# A nanobody interface with a Caballeronia arvi reductase C-terminal domain-containing protein

Target, a reductase C-terminal domain-containing protein from Caballeronia arvi (possibly one domain of it): MAGIPRAGDAVFARTSPEDSGATVLHVRGDLLVGVETINRPRNFLLARTAINRGQRLDVDLFGQGAQPLNAALL

Starting nanobody (VHH): QVQLVESGGGSVQAGGSLRLSCAASGSTDSIYLIGWFRQAPGKEREGVAALLPAYGNQYYADSVKGRFTVSLDNAKNTVYLQMNSLKPEDTALYYCAAIRRPSSSRRRQEYTMYWGQGTQVTVSA

The predicted pose of the binder on its target:
């Protein structure tokens, strides 16, 4: 886990059956504040960097599931 | 609300086995993903294994594939982690975690996440 999520933060999750991966993102408003992953080291690194930079997440784009994580980072 | 209680941690020698249990209570009918994360001293918490209760899909970290198995007993609302062929590198605090869809969810794939308190697994050489 990277970031400091708090009670009340929204959680968005994506699973990928083809590579048995999962990505869990914590957002406060639209600010990315936390990440957990299973078998998704690239998403973990991208999200950790975005959290450290105070980047925002397009939660609707991420929730569609078709685009890579970096496409939903603003 | 979901409460998660882990059990089954302990000390074993390398090559041994342990079975972790996570009993879930509360609003368990809306759990989307439930599974196990671990944190070793000085390391970030990492995902180990999880499953989707409604669909049966299972997810594993590459480091545990072939050695660990996640399973669910729906009647008891309990998820298990069978850990075989344990290595010293598996030493960590193991957390159960669940993601459920809140009744007021307004966005696709929006959830709430819950954590257990953790159970220690120690594997000696």
């Amino acid at each position: 886990m990277a970031g400091i999520p708090r009670a009340g933060d929204a959680v968005f999750a994506r699973t990928s059956p083809e590579d048995s991966g999962a990505t869990v993102l914590h957002v406060r408003g639209d600010l990315l504040v936390g990440v957990e992953t299973i078998n998704r080291p690239r998403n973990f690194l991208l999200a950790r960097t975005a959290i450290n930079r105070g980047q925002r997440l397009d939660v609707d784009l991420f929730g569609q599931g078709a685009q890579p994580l970096n496409a939903a980072l603003l | 609300q979901v409460q998660l209680v882990e059990s089954g941690g302990g000390s074993v020698q390398a090559g041994g086995s342990l079975r972790l249990s996570c009993a879930a209570s509360g609003s368990t009918d809306s759990i989307y993903l439930i599974g196990w994360f671990r944190q070793a001293p000085g390391k970030e918490r990492e995902g180990v294994a999880a499953l989707l209760p409604a669909y049966g899909n299972q997810y594993y970290a590459d480091s545990v594939k072939g050695r660990f198995t996640v399973s669910l007993d729906n009647a008891k609302n309990t998820v298990y982690l069978q850990m075989n062929s344990l290595k010293p590198e598996d030493t960590a605090l193991y957390y159960c975690a669940a993601i459920r869809r809140p009744s007021s969810s307004r966005r696709r794939q929006e959830y709430t996440m819950y954590w257990g308190q953790g159970t220690q697994v120690t594997v000696s050489a």

Numbering is sequential along each chain, and residues belong to the binder unless marked as the target's. CDR3 runs along target strand A10 to A13 and reaches helical target residues V59 and G63. CDR1 and CDR2 face the target loop from T15 to G21, while the framework meets target M1, E36 to I38, F44 and R48.

All structures and outcomes come from computational prediction, not measurement. Each candidate is built on the incumbent, the best design so far, and compared with it.

## CDR1 and the CDR3 contact surface

With Y to H at position 32 and R to Y at position 108, the binder is predicted to outbind the starting design. H32 retains the hydrogen bond to target T15 and also packs against it, suggesting that the smaller ring fits more closely. Y108, like the arginine, rests on target G63, where the absence of a side chain may suit a flat ring. Both replacements are carried forward, though their contributions cannot be separated.

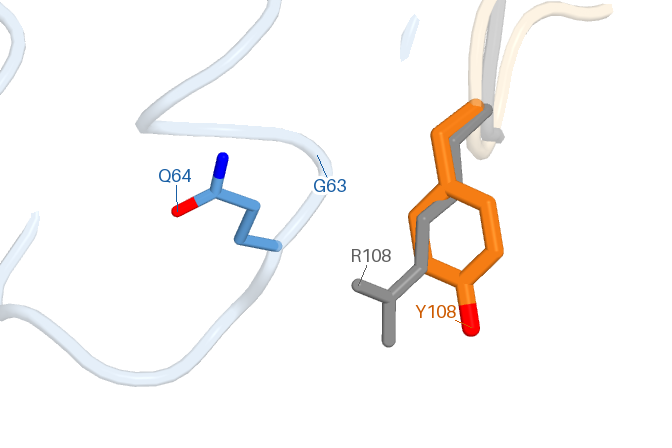
R to Y at position 108 beside target G63 and Q64, with the old side chain gray, the new one orange and target residues blue. The close-ups each come from a single predicted structure, whose polar contacts are dashed; the description keeps to bonds found in a majority of the models.

One would expect the candidate with Y to W at position 108 and Y to F at position 111 to bind far more weakly than the incumbent. No reliable complex emerges to explain this. Extra bulk near target G63, or loss of the hydroxyl near target A13, could be responsible.

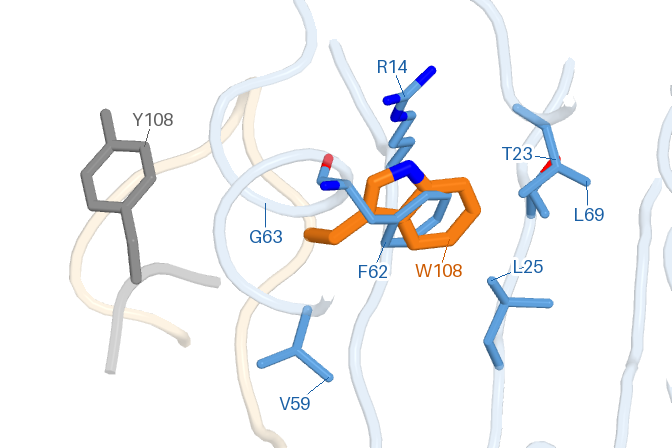
Y to W at position 108, laid onto the earlier design's pose, near target V59, F62 and G63.

For E to M at position 110 with M to Y at position 113, the predicted call is sharply reduced binding. The incumbent's side chains touch target A10 and F12, and target H26 and E36, respectively. The candidate cannot be placed with confidence, so neither charge loss nor crowding is established as the cause.

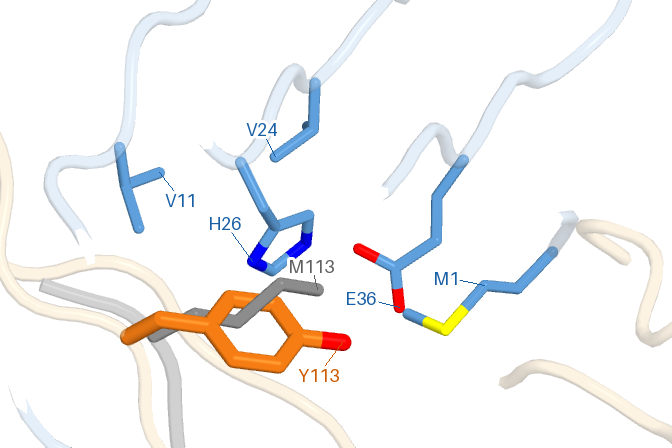
M to Y at position 113, with target V11, V24, H26 and E36.

## CDR2 and the target loop around P17

In a word, the prediction for L to R at position 52 with Y to S at position 59 is worse. R52 keeps target T15 and adds P17. S59 hydrogen-bonds to the backbone of target S20 instead of S16, but loses the tyrosine's packing on target G21 and I38. That lost coverage plausibly outweighs the gain.

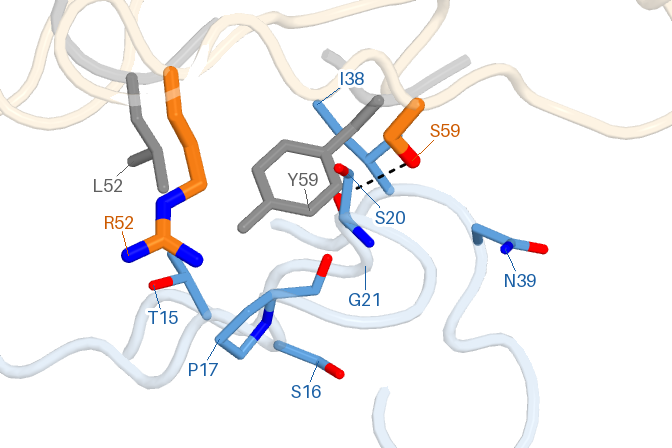
Y to S at position 59 and L to R at position 52, with target T15, P17, S20 and I38.

H to Y at position 32 with R to Y at position 101: predicted binding deteriorates greatly. H32 hydrogen-bonds to target T15, whereas R101 has no persistent target contact. The candidate's pose is too uncertain to show which replacement matters.

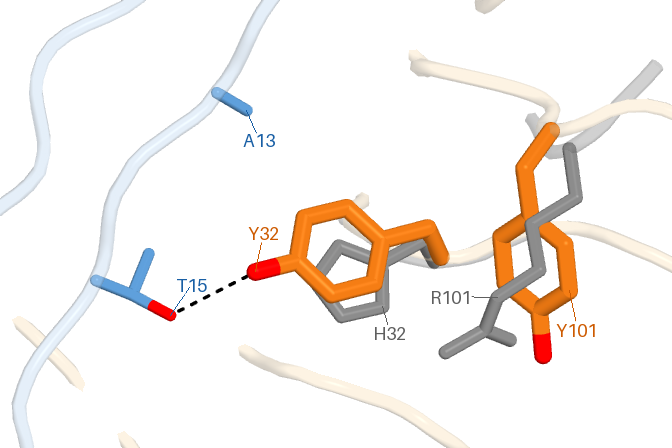
H to Y at position 32 and R to Y at position 101, with target A13 and T15.

As long as L to P at position 52 and Y to D at position 55 are included, the binder is expected to fall far short of the incumbent. The original residues cover target T15 and P17. No dependable pose results; proline may distort CDR2, and aspartate offers little nonpolar surface.

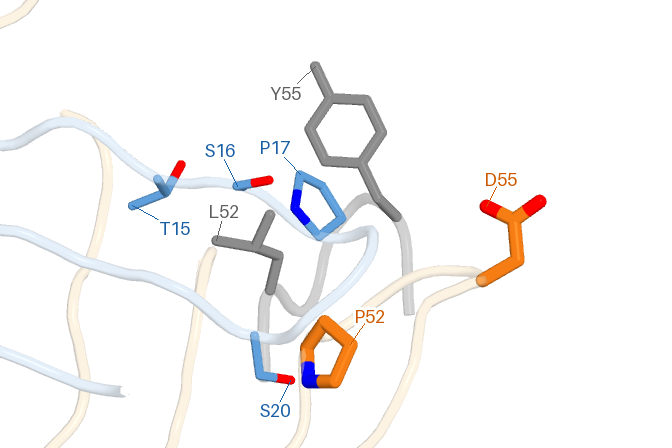
L to P at position 52 and Y to D at position 55, with target T15 to P17 and S20.

One would expect N to R at position 57 with I to L at position 99 to bind more tightly than the incumbent. R57 still packs on target P17 and now hydrogen-bonds to its backbone, as suits a long donor side chain. L99 settles against target V24, which isoleucine only grazes, and M113 shifts from target H26 to V11 and V24. Either replacement could drive the gain, and both enter the new incumbent.

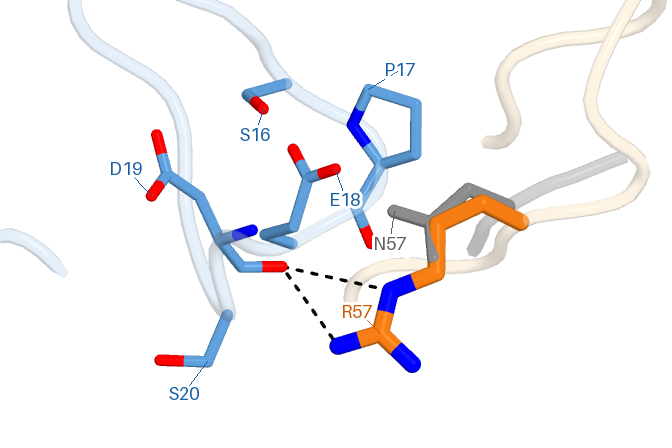
N to R at position 57, with target S16 to S20.

## Positions facing target A10 to S20

For H to Y at position 32 with E to A at position 110, the predicted call is much weaker binding. A110 loses target F12. Y32 trades the hydrogen bond to target T15 for bonds to the backbone of target S16 and G21. Meanwhile, E44 loses its packing on target R48, and G47 its backbone bond to target T37, suggesting that the whole binder shifts.

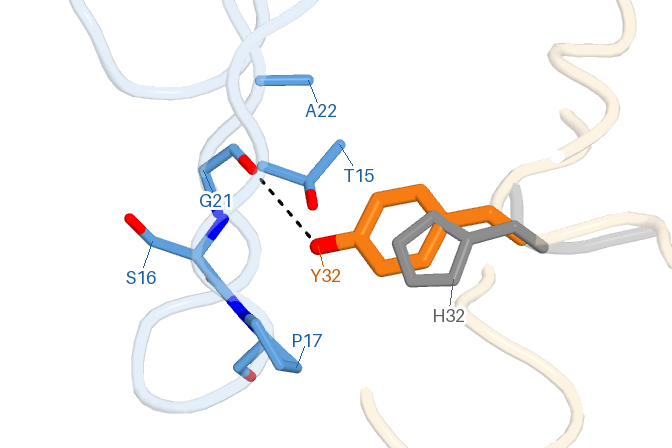
H to Y at position 32, with the old binder laid onto the new pose, beside target T15 to P17 and G21.

The modelled verdict on L to M at position 33 with Y to N at position 111 is far worse. L33 only brushes the target, while Y111 pairs with the backbone of target V11 and packs on target A13. Losing the ring is a plausible cause, but no trustworthy pose is available to check.

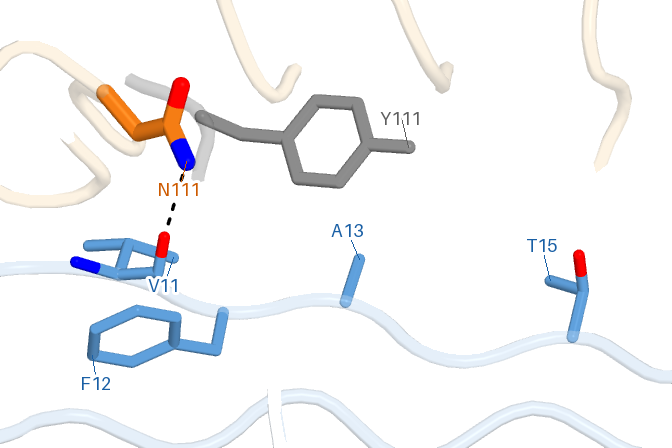
Y to N at position 111, with target V11 to A13 and T15.

S to G at position 30 with Q to P at position 58: predicted binding declines. Neither position holds the target firmly before or after. Y59 leaves target I38, while Y60 and D62 gain hydrogen bonds with target N39. The effect may be indirect, through altered backbone flexibility.

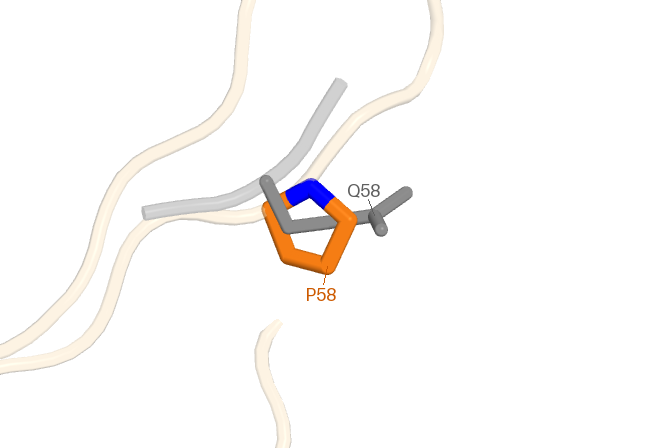
Q to P at position 58, with no target residue close enough to be drawn.

With R to V at position 100 and E to P at position 110, the binder is predicted to underperform the incumbent. Position 100 stays off the target, and P110 packs on target A10 and F12. However, Q109 loses its backbone bond to target A13, and R107 leaves target F12. Proline may disturb the strand pairing beside it.

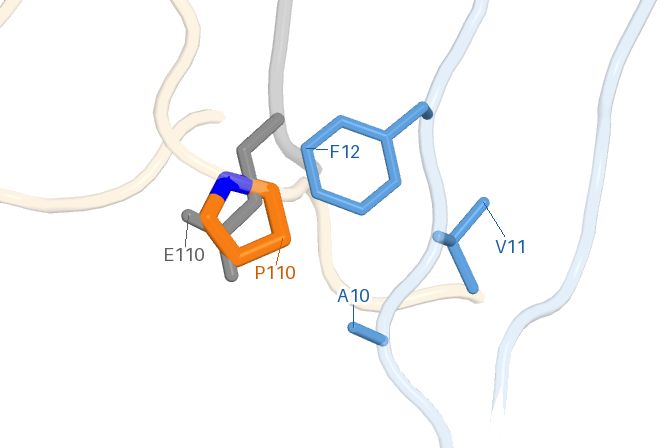
E to P at position 110, with target A10 to F12.

One would expect H to Y at position 32 with P to V at position 102 to bind far more weakly. Position 102 makes no lasting contact either way. Y32 touches target T15 without hydrogen-bonding to it, and the same E44 and G47 contacts disappear again. This recurrence with a different partner replacement implicates the tyrosine, without isolating it.

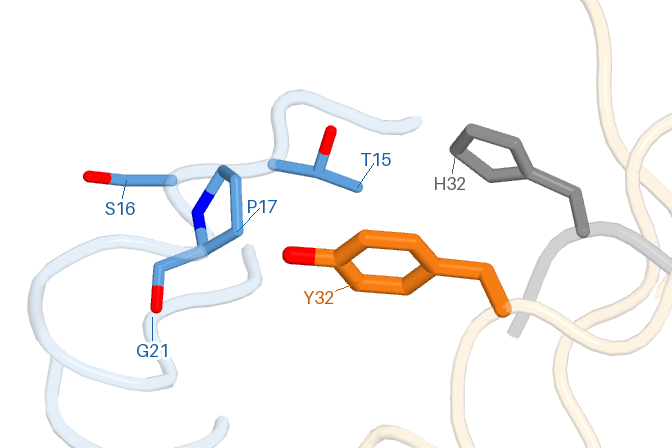
H to Y at position 32, with target T15 to P17 and G21.

## CDR3 packing and its CDR2 neighbors

For L to V at position 99 with Y to L at position 108, the predicted call is a large loss of binding. The shorter V99 scarcely reaches target V24, and M113 also loses that contact, suggesting a loosened hydrophobic cluster. L108 still meets target G63, though without a flat ring.

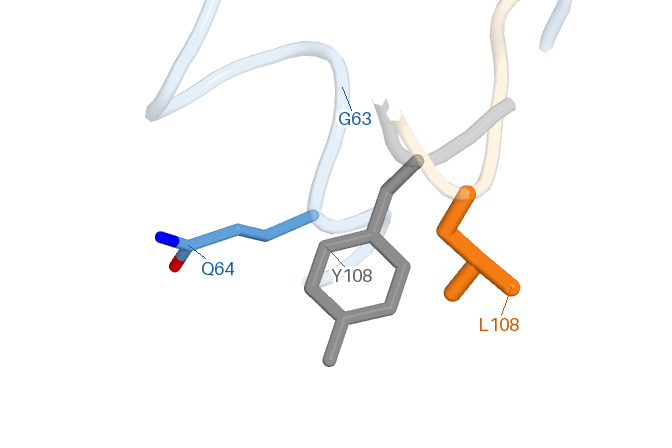
Y to L at position 108, with target G63 and Q64.

The prediction for Y to W at position 55 with Y to L at position 111 is, in short, much worse. W55 no longer holds target P17. L111 keeps the backbone bond to target V11, but its packing moves from target A13 to V11, and Q109 loses its backbone bond to target A13. The tyrosine may help keep the strands aligned.

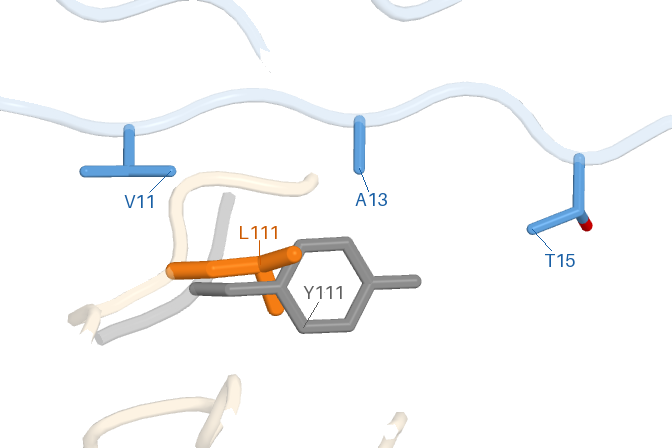
Y to L at position 111, with target V11, A13 and T15.

A to L at position 50 with Y to L at position 111: predicted binding falls steeply. L111 again gives up target A13. L50 packs on target I38, which alanine only skims, but F37 loses that contact and H32 loses its hydrogen bond to target T15. The added bulk may displace existing packing.

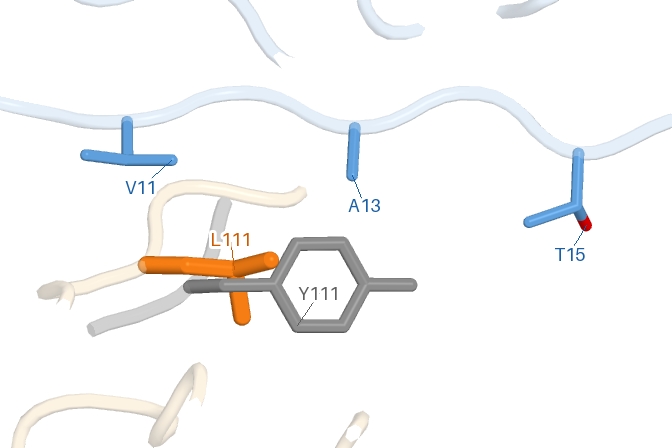
Y to L at position 111, shown near target V11, A13 and T15.

With Y to T at position 55 and E to G at position 110, the binder is expected to trail the incumbent by a wide margin. T55 loses target P17, and G110 makes only marginal contact with target V11 and F12. Both apparently remove useful packing surface, and the H32 hydrogen bond and the F37 contact with target I38 are also lost.

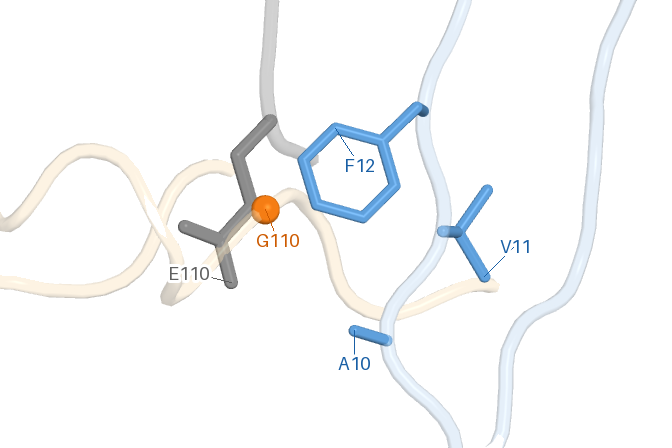
E to G at position 110, with target A10 to F12.

One would expect R to Q at position 57 with L to F at position 99 to bind far less tightly. Q57 touches target P17 but lacks the hydrogen bond to its backbone. F99 spans target V11 and V24, yet may be too bulky. The same H32 and F37 contacts vanish, a pattern shared by unrelated replacements that may reflect a general shift in pose.

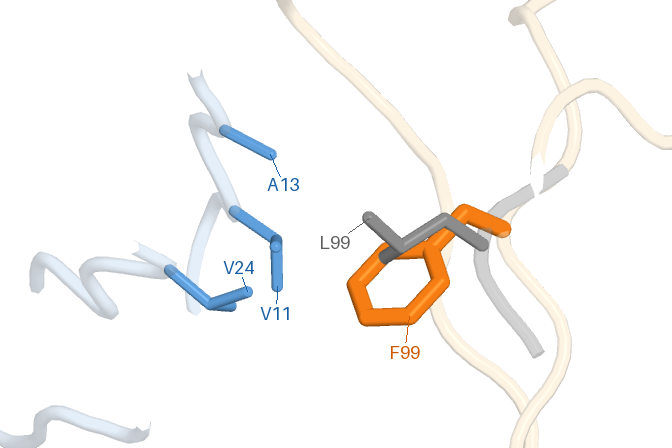
L to F at position 99, with target V11, A13 and V24.

## What the target favors

The best design overall carries H32, R57, L99 and Y108: QVQLVESGGGSVQAGGSLRLSCAASGSTDSIHLIGWFRQAPGKEREGVAALLPAYGRQYYADSVKGRFTVSLDNAKNTVYLQMNSLKPEDTALYYCAALRRPSSSRRYQEYTMYWGQGTQVTVSA

It is predicted to bind far better than the starting nanobody, with moderate confidence in the modelled interface.

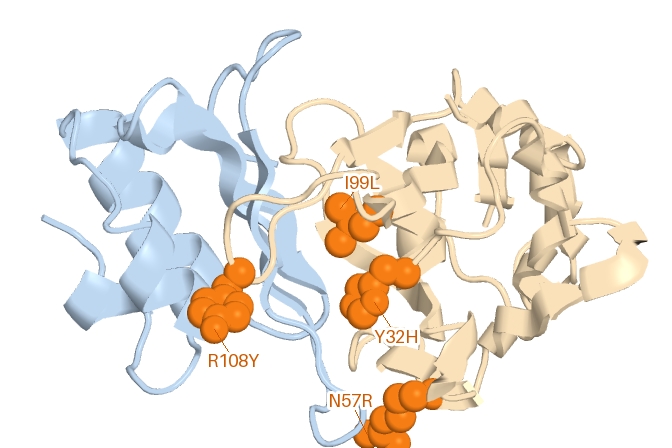
The whole final complex, with the target pale blue, the binder pale orange and side chains that differ from the start as orange spheres.

Because replacements come in pairs, individual preferences remain inferences. Along the target strand, the predictions favor backbone pairing of Q109 with target A13 and Y111 with target V11, with tyrosine at 111 and glutamate at 110 lying against target F12. They favor leucine at 99, between valine and phenylalanine in size, joining M113 on target V24. Tyrosine is preferred at 108 over target G63, beside R107, which forms a salt bridge with target D60.

At the target loop, the predictions favor a compact hydrogen-bonding ring at 32 for target T15, L52 and Y55 packed around target P17, a long donor at 57, and a tyrosine at 59 reaching target I38. The framework contributes F37 on target I38, W115 on target E36, backbone bonds from R45 and G47, and a salt bridge between E44 and target R48.

The predictions argue against restoring tyrosine at 32, replacing Y111, shortening side chains at 55, 59 or 110, and introducing proline at 52, 58 or 110. They also disfavor new contacts gained at the expense of the strand pairing or the framework's hold on the target.